The target is a bacterial PqqD family protein.

Target sequence: MSRKSGIKKEDQGMKQITLDTIVRKNDDIFTGAIDNETVAMSIQSGKYYQLNKTGSRILALLDHPRSIRELCEAIQGNYKMDYDVCQNDILEFMQEMANKNLILTV

Starting minibinder sequence: DHKLEVLMTESLANADKILAEAKKGPSPETKNDYKVFKVLIKLYEKRKSEILNSPDKGLYADELKKLKKFIKEAKDFVKRYEEIMSQ

Predicted starting complex, target first:
């Protein structure tokens, strides 16, 4: 899903993300493409992250706020994946993105 | 504030490392690091533009000065890297 380049301890106690959580991109994040991947830069944290193909697609789907369930449906519809595996992978990824302030809950 | 300055400083230190490694011969890691560095320049230019278009740009004058200096140095690195890789 993503690569990180140097990160300290993540914030503990971040709101747990569930399938019904609605998320949006953090508007303070700058993004740029490398092939089918994304570099996301946070000025607020002083960090950047390289997102793989799947993470890049998820970020592109957040052109407006969406629930995690909507993201799973969009990703699963393009890939013949086991529903439970897709949801767990996306939940874990979105929790990491939220912990890094790349996305925000609505 | 300080976090963007730290990021810019680390980016330039990485650029020097990438250049030194490229002189020894390219590797997949060095090529990826170079690609990431080029994207970071574009992102720093986006931040510069955001400041220039802000009604509060006077609050960011020091950051703007540092961004302009960094972008100039980073573009010079890109030119030098591409010269090495064309040899």
């Amino acid at each position: 899903m993503s690569r990180k380049s140097g990160i300290k301890k993540e914030d503990q106690g971040m709101k747990q993300i569930t399938l019904d959580t609605i998320v949006r991109k953090n508007d303070d994040i700058f993004t740029g493409a490398i092939d089918n991947e994304t570099v996301a830069m946070s000025i607020q944290s002083g960090k950047y992250y390289q997102l793989n193909k799947t993470g890049s697609r998820i970020l592109a789907l957040l052109d407006h706020p969406r629930s995690i369930r909507e993201l799973c449906e969009a990703i699963q519809g393009n890939y013949k994946m086991d529903y439970d595996v897709c949801q767990n992978d996306i939940l874990e990824f979105m929790q990491e993105m939220a912990n890094k302030n790349l996305i925000l809950t609505v | 504030d300080h976090k963007l300055e730290v990021l810019m400083t680390e980016s330039l230190a990485n650029a020097d490392k990438i250049l030194a490694e490229a002189k020894k011969g390219p590797s997949p890691e060095t090529k990826n690091d170079y690609k990431v560095f080029k994207v970071l320049i574009k992102l720093y230019e986006k931040r510069k533009s955001e400041i220039l278009n802000s009604p509060d740009k006077g609050l960011y004058a020091d950051e703007l000065k540092k961004l302009k200096k960094f972008i100039k140095e980073a573009k010079d690195f890109v030119k030098r890297y591409e010269e090495i890789m064309s040899q």

Every structure and binding outcome here comes from prediction rather than measurement.

Problem: Is predicted binding to the target worse or better with the binder mutation Tyr44Ile?

Solution: Better. On the binder's second helix, both tyrosine and isoleucine rest against target Met41, though the pose shifts. A compact, nonpolar side chain may suit that methionine, but the contacts alone don't explain the gain. This design becomes the parent sequence, the baseline until a later trial improves on it.

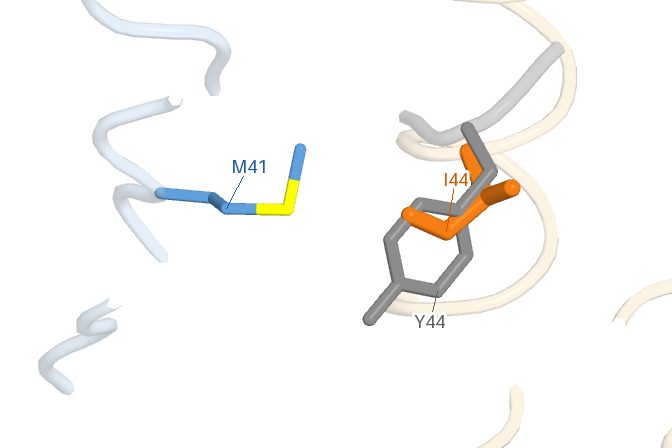
Tyr44Ile beside target Met41, with the old side chain gray, the new one orange and target residues blue. In every panel, a dashed line is a polar contact in that particular model; only those that persist from model to model count as bonds in the text.

Problem: What does Lys35Ser do to predicted binding?

Solution: It weakens binding sharply. Binder Lys35 lies against target Ile34, and with serine the model cannot place the binder reliably. Lysine's long carbon chain probably provides nonpolar cover that serine is too short to supply.

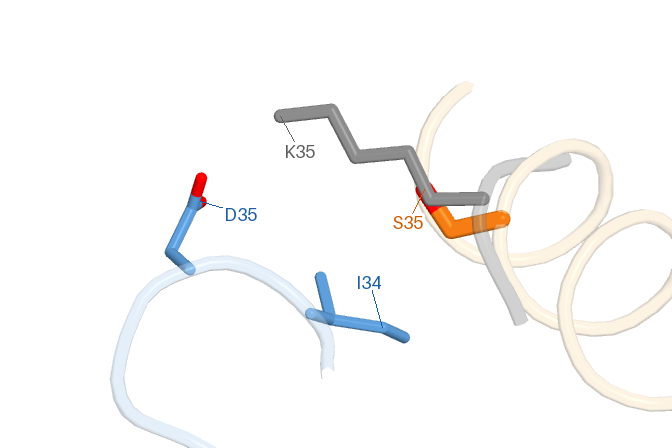
Lys35Ser near target Ile34 and Asp35, overlaid on the earlier pose.

Problem: Does Leu4Val damage the predicted interface?

Solution: Yes, binding likely suffers. Leu4, on the binder's first helix, meets target Ile43 in a loop. Valine finds no consistent partner and the pose shifts, suggesting that this position needs reach as well as hydrophobicity.

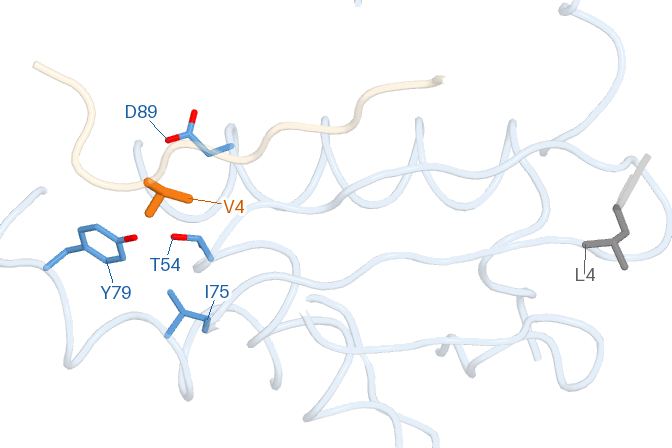
Leu4Val near target Thr54, Ile75 and Tyr79, with the old binder overlaid on the new pose.

Problem: Can you tell me whether Val36Ile improves or worsens predicted binding?

Solution: It worsens it greatly. Binder Val36 nestles among target Ile34, Val39 and Tyr48. Isoleucine loses touch with that valine, and binder Asn32 loses its hydrogen bond to target Gln50. Even one extra carbon seems to disturb the fit.

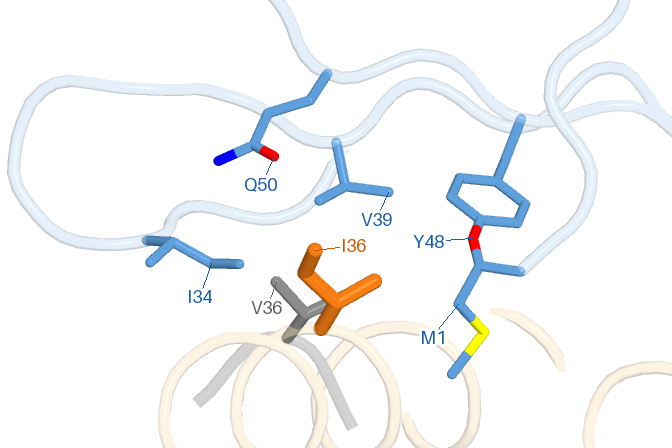
Val36Ile among target Ile34, Val39, Tyr48 and Gln50.

Problem: Imagine a binder that differs from the parent sequence only by Val39Tyr. How would its predicted affinity compare?

Solution: Much lower. Binder Val39 sits against the target's strands at Gly32, Ile34 and Val39, and tyrosine leaves no dependable pose. Where a helix lies this close to a strand, there is probably no room for a ring.

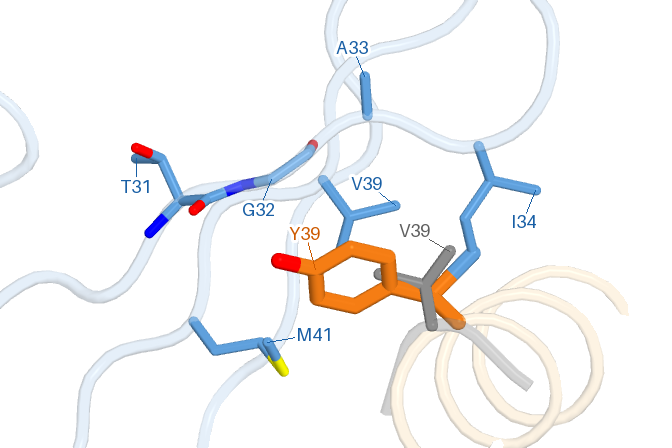
Val39Tyr beside target Gly32, Ile34 and Val39.

Problem: Is predicted binding worse or better with Val36Ser?

Solution: Far worse. The binder adopts a different pose, trading valine's contacts with target Ile34, Val39 and Tyr48 for a hydrogen bond from serine to the backbone of target Gly46. That bond appears a poor substitute for nonpolar packing.

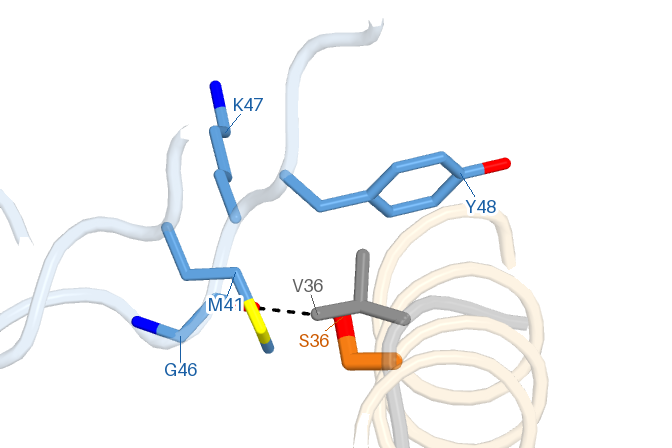
Val36Ser near target Gly46 and Tyr48, with the old binder overlaid on the new pose.

Problem: What does Leu4Asn/Leu40Met/Ile44Asn do to predicted binding?

Solution: It weakens binding severely. In a shifted pose, binder residue 4 moves from target Ile43 to Phe93, and residue 44 swaps packing against target Met41 for a hydrogen bond to Tyr48. Binder Met40 touches that tyrosine just as leucine does. Making nonpolar contact positions polar is a plausible cause, but no single mutation can be blamed.

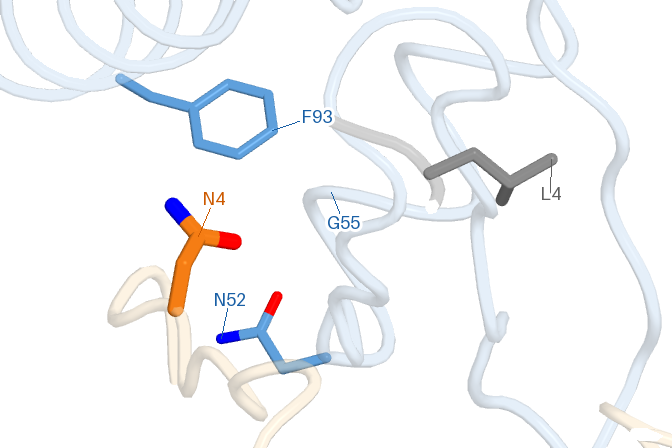
Leu4Asn near target Asn52, Gly55 and Phe93, with the old binder overlaid on the new pose.

Problem: Does Leu40Lys damage the predicted interface?

Solution: Yes, binding likely suffers badly. Binder Leu40 leans on target Tyr48, whereas the lysine variant has no trustworthy placement. Burying a charge in nonpolar surroundings is costly, which may be the trouble.

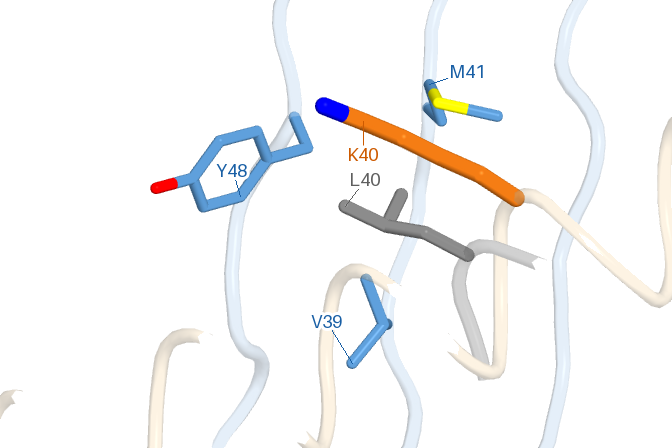
Leu40Lys beside target Val39, Met41 and Tyr48.

Problem: Does Asn32His/Val36Tyr/Glu50Ile improve or worsen predicted binding?

Solution: It worsens it. Binder residue 32 gives up its hydrogen bond to target Gln50 and only grazes Ile34 and Asp35. Binder Tyr36 keeps target Ile34 and Val39 but loses Tyr48, while binder Ile50 reaches target Ile43. The pose shifts, and the new contacts apparently fail to repay the lost ones. The individual effects cannot be separated.

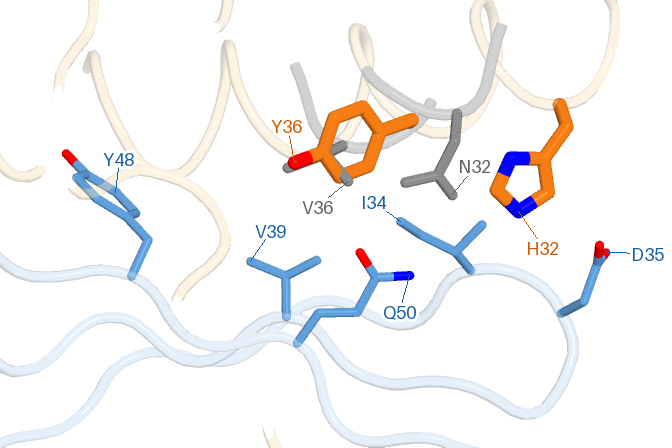
Val36Tyr and Asn32His near target Ile34, Asp35, Val39, Tyr48 and Gln50.

Problem: Imagine the parent sequence with Leu7Met/Leu40Pro/Leu43Met. How would its predicted affinity compare?

Solution: Much lower. In the parent sequence, these leucines cover target Gly46 through Tyr48, along with Phe30, Thr31 and Met41. The variant yields no reliable complex. Proline tends to break helices and is an obvious suspect, but either methionine could also contribute.

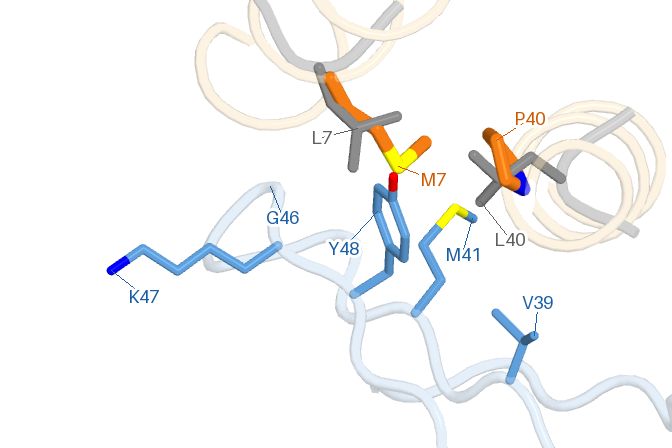
Leu7Met and Leu40Pro near target Met41, Gly46 and Tyr48, overlaid on the earlier pose.

Problem: Is predicted binding worse or better with Leu43Phe?

Solution: Far worse. Binder Leu43 fits against target Phe30, Thr31 and Met41. Phenylalanine keeps only Phe30 of these and reaches target Ile43 instead. The pose shifts, and binder Leu40 loses target Tyr48. The flat ring seems the wrong shape for leucine's niche.

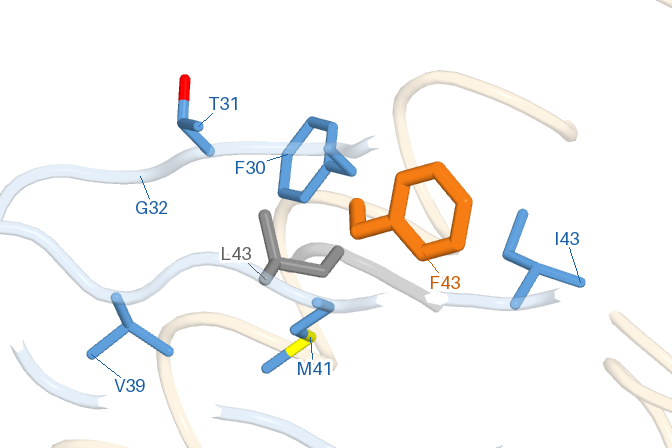
Leu43Phe among target Phe30, Thr31, Met41 and Ile43.

Problem: What does Val6Gly do to predicted binding?

Solution: It strengthens binding. Neither residue at this first-helix position touches the target consistently, but neighboring binder Leu7 gains contact with target Met41. The benefit may be indirect, through a small adjustment of the helix. Val6Gly joins Tyr44Ile in the parent sequence.

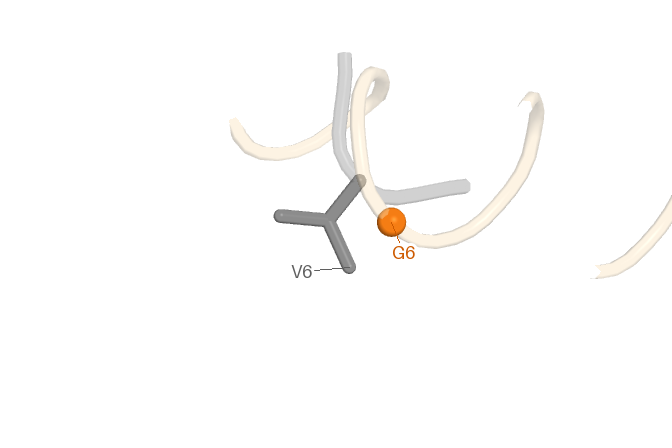
Val6Gly, with no target residue close enough to be drawn.

Problem: Does Asp1Tyr/Leu7Tyr/Arg47Ile damage the predicted interface?

Solution: Yes, binding likely suffers greatly. Binder Asp1 has no regular partner, but Leu7 spans target Met41 and Gly46 through Tyr48, and Arg47 lies against target Phe30 and Ile43. The variant has no credible pose. Crowding at position 7 or lost reach at 47 could be responsible; this trial cannot say which.

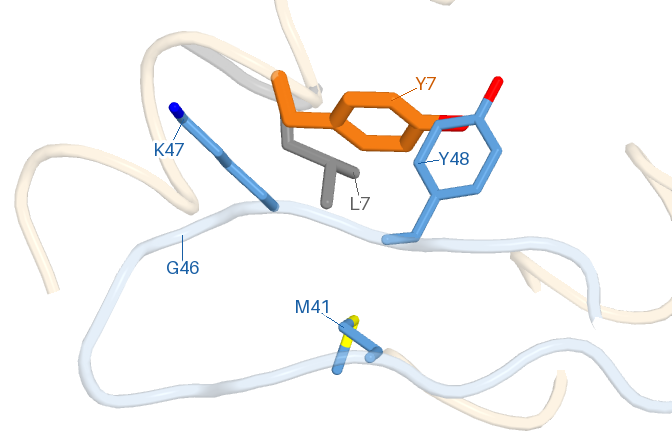
Leu7Tyr near target Met41, Gly46, Lys47 and Tyr48, overlaid on the earlier pose.

Problem: Does Val36Ser improve or worsen predicted binding now that the parent sequence carries Gly6?

Solution: It worsens it greatly again, this time with no dependable pose. A small polar side chain presumably cannot replace valine's packing against target Ile34, Val39 and Tyr48.

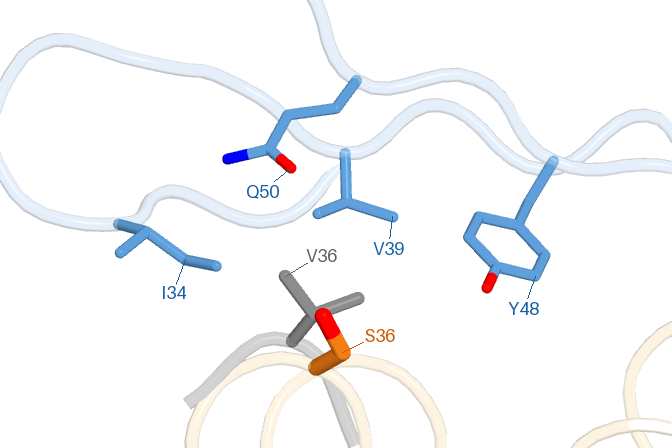
Val36Ser near target Ile34, Val39 and Tyr48, overlaid on the earlier pose.

Problem: Imagine a binder that differs from the parent sequence only by Leu43Tyr. How would its predicted affinity compare?

Solution: Much lower. Leucine's contacts with target Phe30, Thr31 and Met41 give way to an uncertain placement. As with phenylalanine, the ring probably fits poorly, and tyrosine adds a hydroxyl to accommodate.

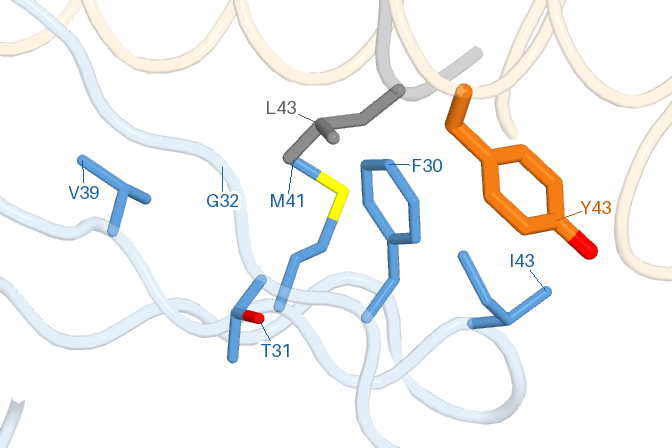
Leu43Tyr among target Phe30, Thr31 and Met41.

Problem: Is predicted binding worse or better with Leu43Met alone?

Solution: Far worse. Methionine keeps leucine's partners and adds target Val39. However, binder Ile44 loses target Met41, binder Leu7 loses target Lys47, and binder Lys46 loses a hydrogen bond to the backbone of target Thr31. Together with the aromatic variants, this suggests that leucine's branched shape matters beyond its hydrophobicity.

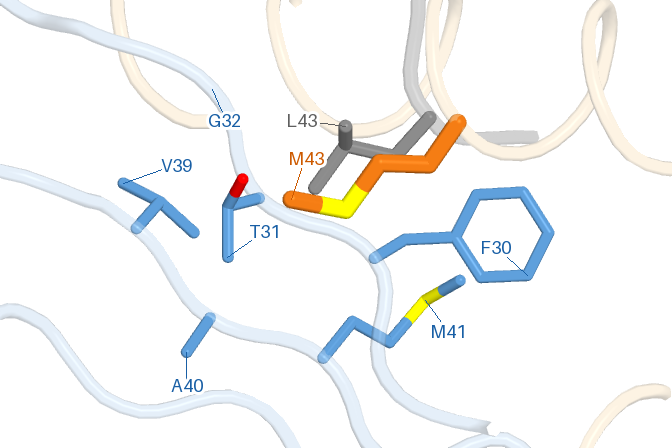
Leu43Met among target Phe30, Thr31, Val39 and Met41.

Problem: What does Ser11Leu/Asn32Arg/Glu50Gln do to predicted binding?

Solution: It strengthens binding. In the current parent sequence, binder Asn32 only brushes target Gln50; arginine hydrogen-bonds to it and forms a salt bridge with target Glu37. Binder residue 11 loses a faint contact with target Tyr48, and residue 50 stays against target Phe30. Binder Leu40 also gains target Val39 and Met41, although binder Lys35 loses a salt bridge to target Asp35. Arginine's reach and charge are an appealing explanation, but it is not tested alone. All three mutations enter the parent sequence.

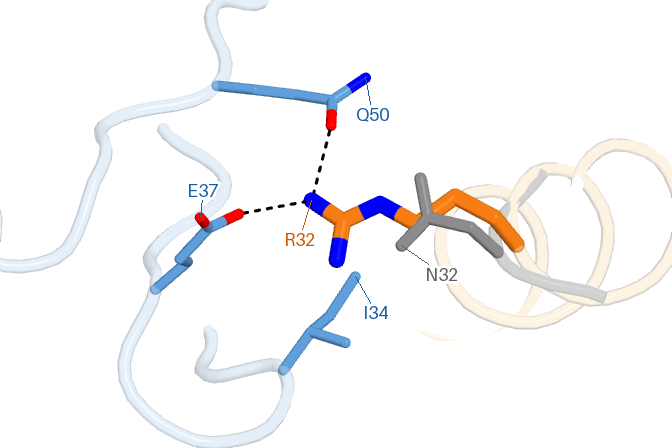
Asn32Arg beside target Ile34, Glu37 and Gln50.

Problem: Does Leu40Gly damage the predicted interface?

Solution: Yes, binding likely suffers badly. Binder Leu40 now bridges target Val39, Met41 and Tyr48, while glycine scarcely reaches Met41. Binder Glu10 and Asn14 pick up Tyr48, but that seems too little to offset a gap in the nonpolar core and a probably less stable helix.

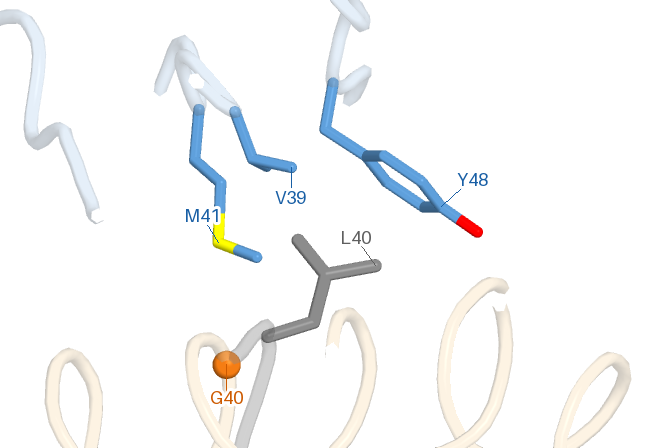
Leu40Gly beside target Val39, Met41 and Tyr48.

The best design carries Val6Gly/Ser11Leu/Asn32Arg/Tyr44Ile/Glu50Gln. It has a confidently modelled interface and is predicted to bind far better than the starting design.

Final sequence: DHKLEGLMTELLANADKILAEAKKGPSPETKRDYKVFKVLIKLIEKRKSQILNSPDKGLYADELKKLKKFIKEAKDFVKRYEEIMSQ

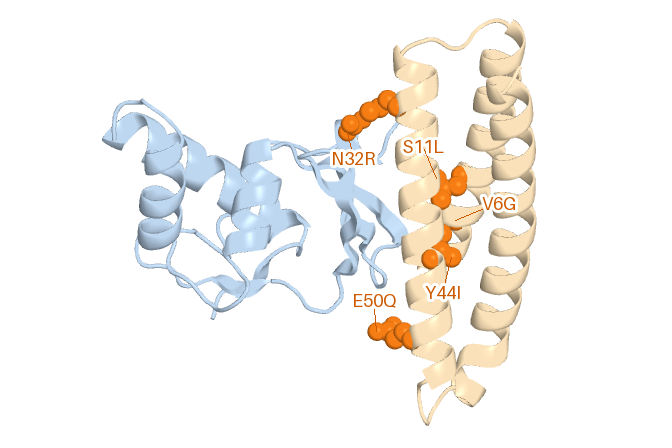
The final complex, with the target pale blue, the binder pale orange and the side chains that differ from the start as orange spheres.

The predictions favor a closely fitted nonpolar face over the target's strands, from Phe30 to Tyr48. The binder's second helix supplies most of it: small, branched valines at 36 and 39 against target Ile34, leucine at 40 across target Val39, Met41 and Tyr48, and leucine at 43 against target Phe30, Thr31 and Met41. Isoleucine is preferred to tyrosine at 44. On the first helix, Leu4 reaches target Ile43 and Leu7 covers target Met41, Gly46 and Tyr48, while position 6 benefits from glycine without touching the target.

At the edges, the predictions favor long side chains: binder Lys35 over target Ile34 and, on less direct evidence, Arg32 toward target Glu37 and Gln50. Avoid shortening binder residues 4 or 35, putting serine at 36, adding charge or a gap at 40, or placing rings at 39 or 43. Even conservative swaps such as Val36Ile and Leu43Met are strongly disfavored, so shape appears to count as much as hydrophobicity.